Designing a minibinder against gamma-glutamylcyclotransferase

Our target is gamma-glutamylcyclotransferase from Alphaproteobacteria, with this sequence: MKTYFAYGTLIGTEAMRELAPSAQPVGAMRLEGYELDFAATSREGTGGCWLRPAEGGEVWGMQYQMTDADRESMDAAAGIPERLWVNIPVTLTDLHGNRVETTTYTIPDNPPPHRPTPDYTDKIRNGLATAAGIPADYAASTNRRLDALHGKG

The starting binder is: SERERRRRLRREIRRLKREARRIQRKIIKLARPIFEILMVDDGGKLGGAAAAARKAAKERELEALVAQARVVHKEYAVVARELARVRAEAGEPE

In silico complex, binder last:
């Protein structure tokens, strides 16, 4: 069994299982020292979620556990060997204040900013709405940031 | 003989490992387009009704392959446990 911290488009269990059918939610968790942001990948014309280092920042997401085989297929699909995304170790805080070690994906090498489409960020909104234990304040704040990105606010 | 039984079990383990790897390669190829739809923002190029239908078909095929892999892993676990038991009876290290 392997674990993965989902903070972006895979935060909802339905989305996560489309890619990793064995995935089971462990619980909502907080990552300190980062903010959710969007950046270009090394593949021209594409972007995605990344963890921008940010003093005092935080990112909420869902910790998943899955089979080793599903984690392997995810890593291959994410282009980990090609460094399209990279696996990074992170320390999370669970809802009880316990420290939890895991890994997650980010875009490497201080990537340039990317403005995501509304269809892309809708996946994040839908995941936040269904992820049990994500603080309502975090979800509302994140949705306000996404509205601002799309000129709604 | 016991030695022959151990050799048969080792061959079966290798066969099951090869089968599991074959299925895993298919899963990886199928997972990539799903990942791109979910995790990659390409300005909407991966949208539309035809793209959604292709994604749903890929997701169903992925689920079937994962289920097939689960069967192979269960068979592997049974054979591996039997080999470990036979080795322990013979005093063999793992």
């Amino acid at each position: 069994m392997k674990t993965y911290f989902a903070y972006g488009t895979l935060i909802g269990t339905e989305a996560m299982r489309e890619l990793a059918p064995s995935a089971q939610p462990v619980g909502a968790m907080r990552l300190e020292g980062y903010e959710l942001d969007f950046a270009a990948t090394s593949r021209e014309g594409t972007g995605g979620c990344w963890l921008r280092p940010a003093e005092g920042g935080e990112v909420w997401g869902m910790q998943y556990q899955m089979t080793d085989a599903d984690r392997e297929s995810m890593d291959a699909a994410a282009g980990i060997p090609e460094r399209l995304w990279v696996n990074i170790p992170v320390t999370l805080t669970d809802l009880h204040g316990n420290r939890v070690e895991t890994t997650t994906y980010t875009i490497p090498d201080n990537p340039p900013p990317h403005r995501p489409t509304p269809d892309y960020t809708d996946k994040i909104r839908n995941g936040l709405a269904t992820a049990a234990g994500i603080p309502a304040d975090y979800a509302a704040s994140t949705n306000r940031r996404l509205d601002a990105l799309h000129g709604k606010g | 003989s016991e030695r022959e039984r151990r050799r048969r079990l080792r061959r079966e383990i290798r066969r099951l490992k090869r089968e599991a790897r074959r299925i895993q390669r298919k899963i990886i190829k199928l997972a990539r387009p799903i990942f791109e739809i979910l995790m990659v923002d390409d300005g909407g190029k991966l949208g539309g009704a035809a793209a959604a239908a292709r994604k749903a078909a890929k997701e169903r095929e992925l689920e079937a392959l994962v289920a097939q892999a689960r069967v192979v892993h269960k068979e592997y676990a049974v054979v591996a446990r039997e080999l470990a038991r036979v080795r322990a009876e013979a005093g063999e290290p793992e």

Every structure here is a prediction, and every verdict on binding is computed from those structures rather than measured.

We begin with two changes in the binder's first helix, Phe35Met and Leu38Ile. Phe35 lies against the target's Leu19, Ala77, Ala78, Trp85 and Tyr105, while Leu38 touches Leu10 and hydrogen bonds through its backbone to Thr9. This candidate ranks worse than its parent, the best design so far. Ile38 keeps its contacts and adds Glu18, but Met35 falls short of Trp85 and Tyr105. Losing the ring is a plausible cause, though the changes come together.

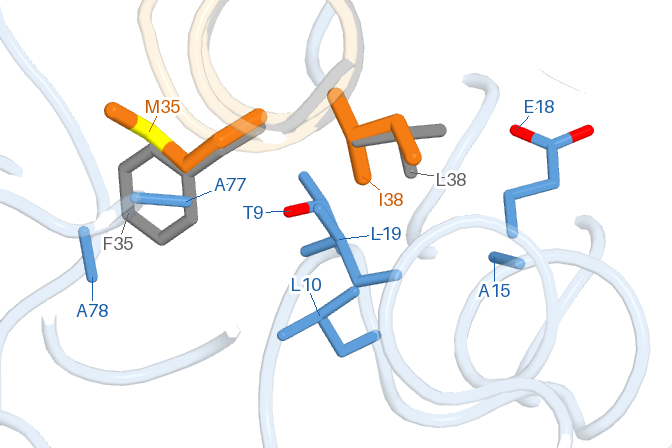
Phe35Met and Leu38Ile near the target's Thr9, Leu10, Leu19, Ala77 and Ala78, with old side chains gray, new ones orange and target residues blue. Each close-up shows one of several predicted models, with close polar atoms joined by dashes; the text follows the consensus of the predictions, so the two can differ.

Next is Met39Leu, in the same helix. The methionine rests on the target's Leu10, and its backbone hydrogen bonds to Tyr120. The candidate is predicted to bind far worse, and the model cannot place it reliably on the target. Leucine is also hydrophobic, so shape probably matters: this spot may need a long, flexible, unbranched chain.

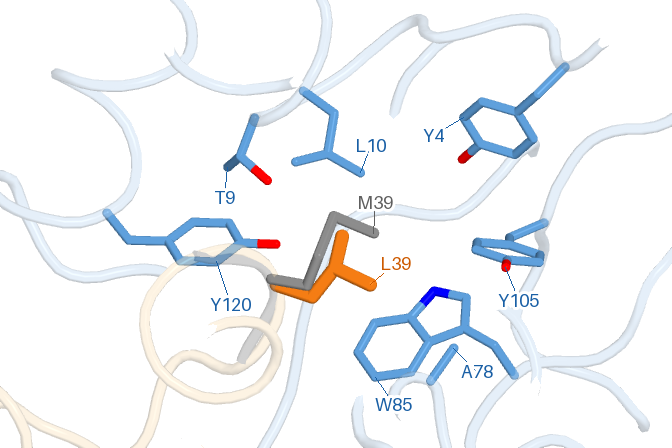
Met39Leu among the target's Leu10, Trp85, Tyr105 and Tyr120.

Now we pair Leu38Met with Met39Gln, replacing both binder residues that lean on the target's Leu10. The ranking is far worse, with no dependable binding mode. Glutamine is unbranched, but its polar amide may suit these greasy surroundings poorly. We cannot separate that from the effect of Met38.

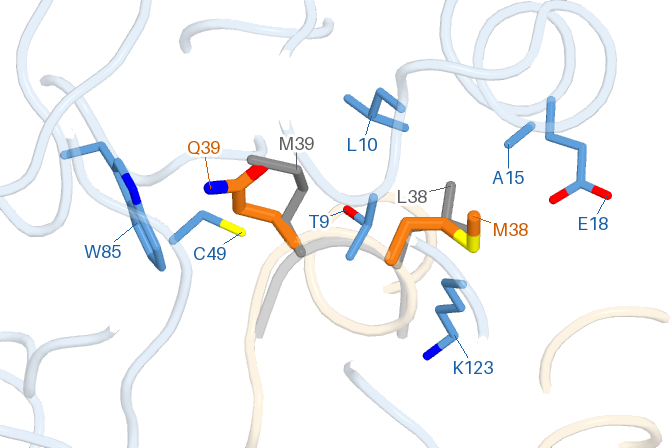
Leu38Met and Met39Gln near the target's Thr9, Leu10 and Trp85.

Over on the binder's second helix, we try Glu59Gly. Glu59 sits against the target's Glu18, putting like charges together. Predicted binding is about the same, and the parent stays. Glycine makes no lasting contact. Any relief from repulsion may be offset by lost packing or by glycine's poor fit in a helix.

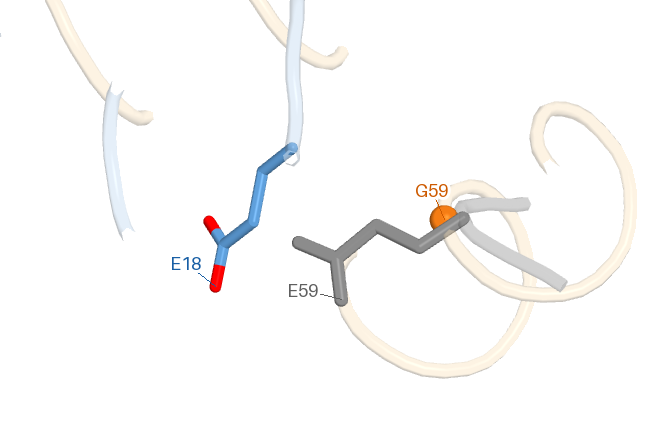
Glu59Gly beside the target's Glu18.

The following candidate combines Phe35Leu with Gly43Asn. Phe35 occupies the hydrophobic patch around the target's Trp85 and Tyr105, and Gly43, in the binder's loop, only grazes Thr117. This one ranks far worse, and its position on the target becomes uncertain. Leucine may underfill the patch, or the loop may need glycine's flexibility.

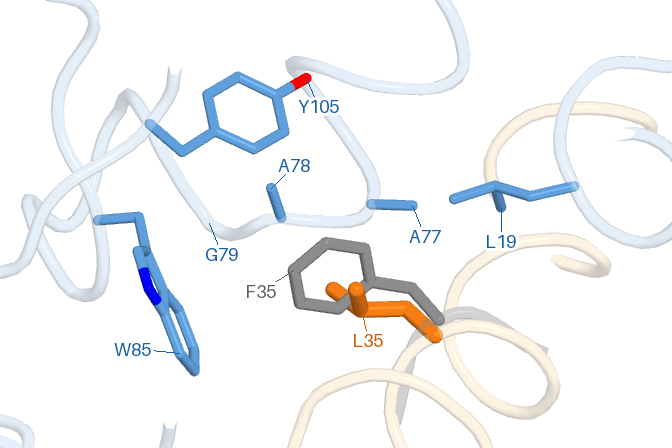
Phe35Leu among the target's Leu19, Ala77, Ala78, Trp85 and Tyr105.

Back on the second helix come Lys55Arg and Val66Ile. Lys55 forms a salt bridge with the target's Glu18, and Val66 touches Pro21. The pair is predicted to bind worse. Both new residues keep those contacts, yet on the first helix Gln24 loses its hydrogen bonds to the target's Ala69 and Glu72, and Ile28 leaves Ser73. The larger side chains may nudge the whole binder, although the local contacts offer no explanation.

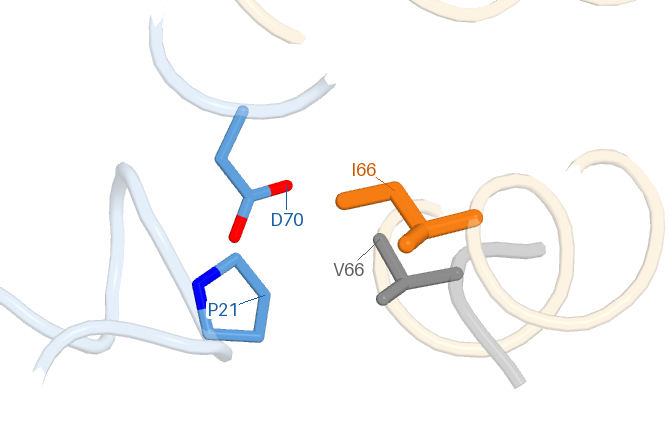
Val66Ile beside the target's Pro21 and Asp70.

We then make one change on each helix, Arg32Tyr and Leu62Ile. Arg32 hydrogen bonds to the backbone of the target's Ala76 and lies on Ala77, while Leu62 meets Pro21. The ranking hardly moves, so we keep the parent. Tyr32 preserves the hydrogen bond and also rests on Ala76, and Ile62 still meets Pro21. The binder's Leu38 picks up Glu18 as Phe35 loses Tyr105, so small gains and losses may cancel.

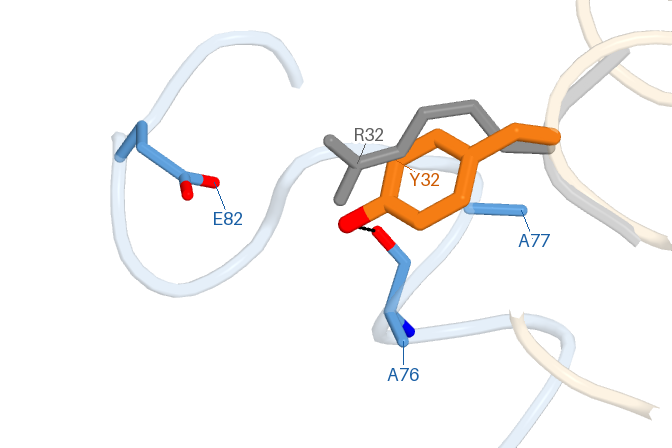
Arg32Tyr near the target's Ala76, Ala77 and Glu82.

Consider Ala31Phe with Lys55Pro. Ala31, on the first helix, touches the target's Ser73, and Lys55 pairs with Glu18. Here the prediction is for far worse binding. Phe31 reaches Leu19 in place of Ser73, Pro55 has no stable partner, and the binder's Gln24 again loses its hydrogen bonds. Proline may distort the second helix, or the ring may be too bulky.

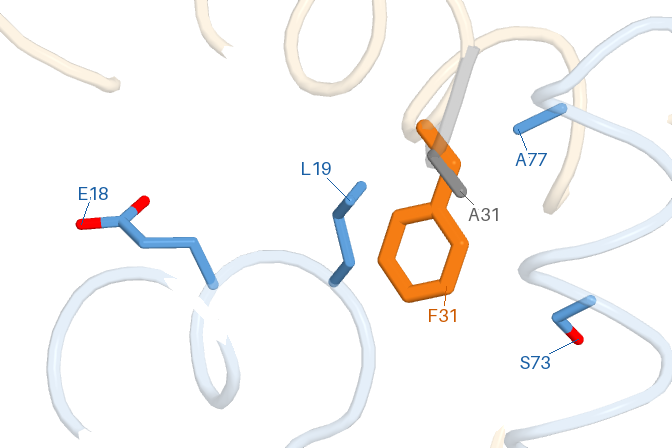
Ala31Phe near the target's Glu18, Leu19, Ser73 and Ala77.

Arg70His changes a second-helix residue that has no persistent contact with the target. The candidate ranks level with the parent and is set aside. Histidine finds no partner either, which probably explains the indifference.

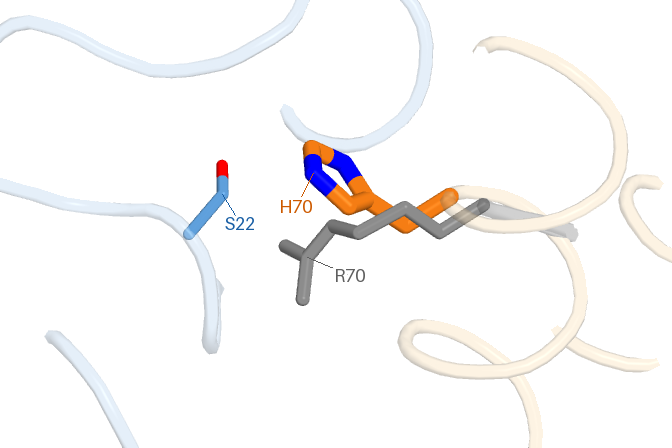
Arg70His near the target's Ser22.

We return to the first helix with Arg32Ile, replacing the arginine that touches the target's Ala77 and bonds to the backbone of Ala76. This candidate is predicted to bind better, and it becomes the parent. Isoleucine gives up the hydrogen bond and keeps the contact with Ala77. A compact hydrophobic group may suit this alanine-rich surface better than a flexible, charged one. Tyrosine brought no gain alongside Leu62Ile, so size may count too.

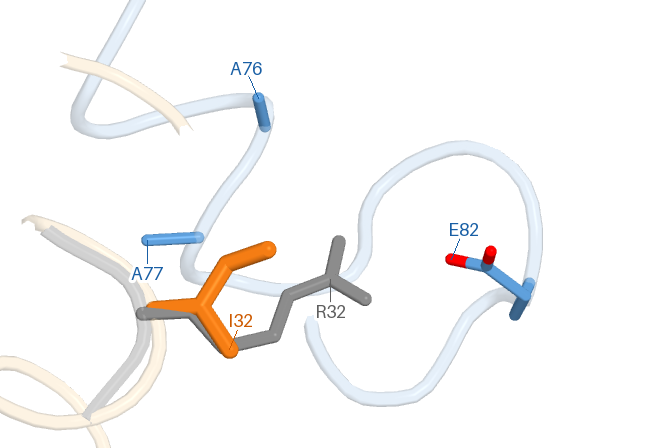
Arg32Ile near the target's Ala76, Ala77 and Glu82.

With Ile32 in place, we try Asp41Val in the binder's loop. Asp41 hydrogen bonds to the target's His114 and Thr117, pairs backbone to backbone with Gly47, and nestles against Pro116 and Tyr120. The result ranks far worse, and no trustworthy complex emerges. Valine's side chain cannot hydrogen bond, and its branching may crowd the site, so the loop probably loses its anchor.

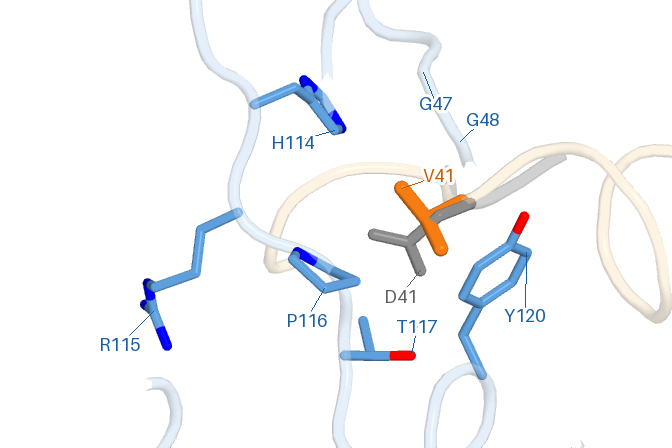
Asp41Val among the target's Gly47, His114, Pro116, Thr117 and Tyr120.

Next we combine Ile28Leu and Lys55Gly. Ile28, on the first helix, covers the target's Ser73 and Ala76, and Lys55 bridges to Glu18. Together they are predicted to bind far worse. Leu28 holds only Ala76, Gly55 has no steady contact, and the binder's Gln24 loses its hydrogen bonds. Poorer packing at 28 or a second helix loosened by glycine could each contribute.

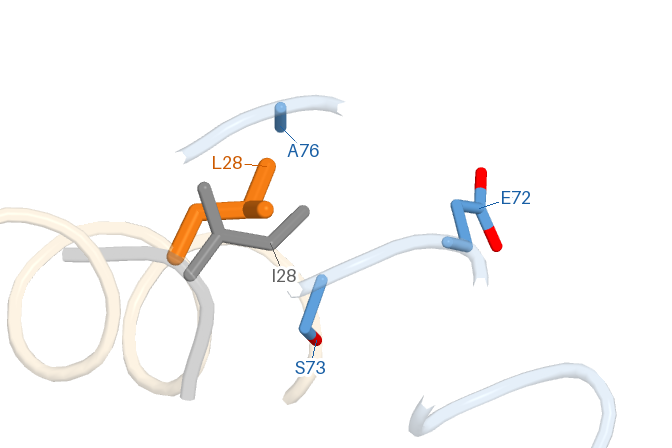
Ile28Leu beside the target's Glu72, Ser73 and Ala76.

Another candidate carries Ile28Glu and Val66Phe, at binder positions touching the target's Ser73 and Ala76, and its Pro21, respectively. It ranks far worse than the parent. Phe66 stays on Pro21, but Glu28 abandons its packing and brings a negative charge close to the target's Glu72, while Gln24's hydrogen bonds disappear. Repulsion is a likely contributor, though the added bulk at 66 may share the blame.

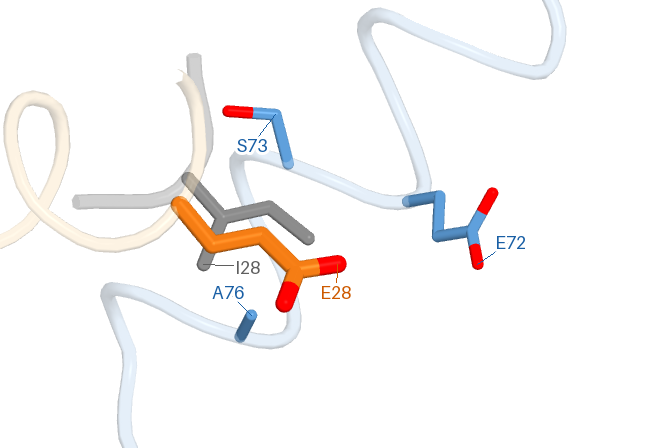
Ile28Glu beside the target's Glu72, Ser73 and Ala76.

Ile37Leu alters a first-helix residue that just brushes the target's Lys123. Predicted binding is essentially unchanged, and the parent stands. Leucine makes the same glancing contact, so the target probably senses little difference.

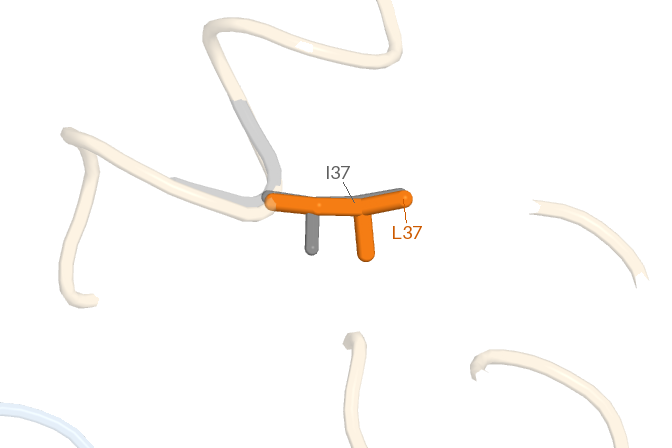
Ile37Leu, with no target residue near enough to be drawn.

Now take Leu38Met with Asp41Ser. Leu38 lies on the target's Leu10, and Asp41 ties the binder's loop to Gly47, His114 and Thr117. This combination ranks worse. Met38 reaches further, to Ala15, Glu18 and Lys123. Ser41 retains the bonds to the Gly47 and Thr117 backbones but loses those to the His114 and Thr117 side chains. A small polar residue seems to preserve the loop's placement where valine does not, without fully replacing aspartate, though Met38's share is unknown.

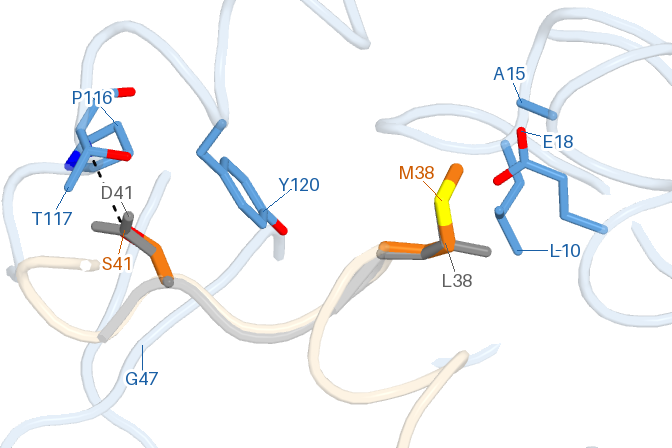
Leu38Met and Asp41Ser near the target's Leu10, Glu18, Gly47, Thr117 and Tyr120.

On the first helix again, we make Ile27Leu and Ala31Leu. In the parent, Ile27 grazes the target's Ser73, and Ala31 only skims Leu19, Ser73 and Ala77. The candidate is predicted to bind far better and takes over as parent. Leu27 remains marginal, while Leu31 settles against both Leu19 and Ser73. The binder's Gln24 trades its bond to Ala69 for one to Ser73, Ile34 gains Glu18, and Leu38 gains Leu19. Lys55 parts from Glu18, and Glu59 no longer sits near that like charge. Leucine at 31 plausibly fills a gap that alanine leaves open, but neither change is tested alone.

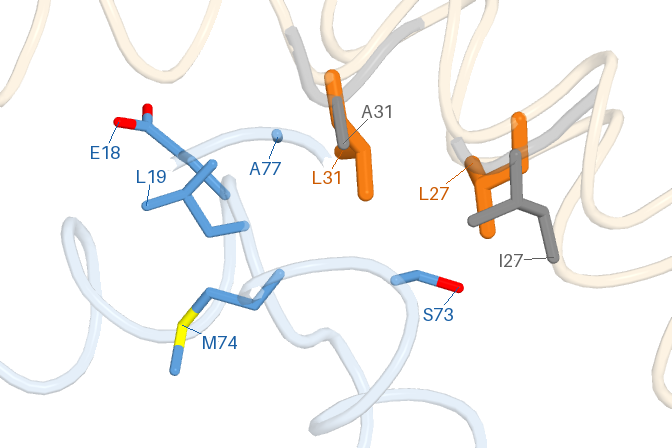
Ile27Leu and Ala31Leu near the target's Leu19, Ser73, Met74 and Ala77.

That candidate is our best overall. It carries Ile27Leu, Ala31Leu and Arg32Ile, has a confidently modelled interface, and ranks far better than the start: SERERRRRLRREIRRLKREARRIQRKLIKLLIPIFEILMVDDGGKLGGAAAAARKAAKERELEALVAQARVVHKEYAVVARELARVRAEAGEPE

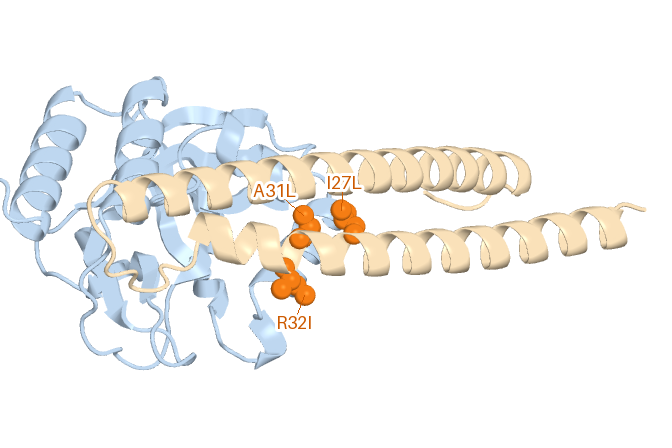
The final complex, with the target pale blue, the binder pale orange and the side chains that differ from the start as orange spheres.

So what does this target want? The predictions favor a hydrophobic face on the binder's first helix: Ile28 on the target's Ser73 and Ala76, Leu31 on Leu19 and Ser73, and Ile32 on Ala77. They favor the aromatic Phe35 reaching the target's Trp85 and Tyr105, with Leu38 and the unbranched Met39 over Leu10. Polar contacts flank this face. The binder's Gln24 bonds to Glu72 and Ser73, Glu36 pairs with Arg43, and Asp41 fastens the loop to Gly47, His114 and Thr117.

The second helix appears more adaptable in its partners. In the final model, the binder's Lys55 pairs with the target's Asp122, Leu62 and Val66 rest on Glu18, His73 meets Pro21 and Asp70, and Tyr76 lies on Ala69. Binder positions 37, 59 and 70 accept the swaps tried with little effect.

The predictions argue most clearly against leucine at binder position 39 and valine at 41. With less certainty, because those changes come in pairs, they also disfavor removing the ring at 35, placing an acid at 28 beside the target's Glu72, and putting proline or glycine at 55.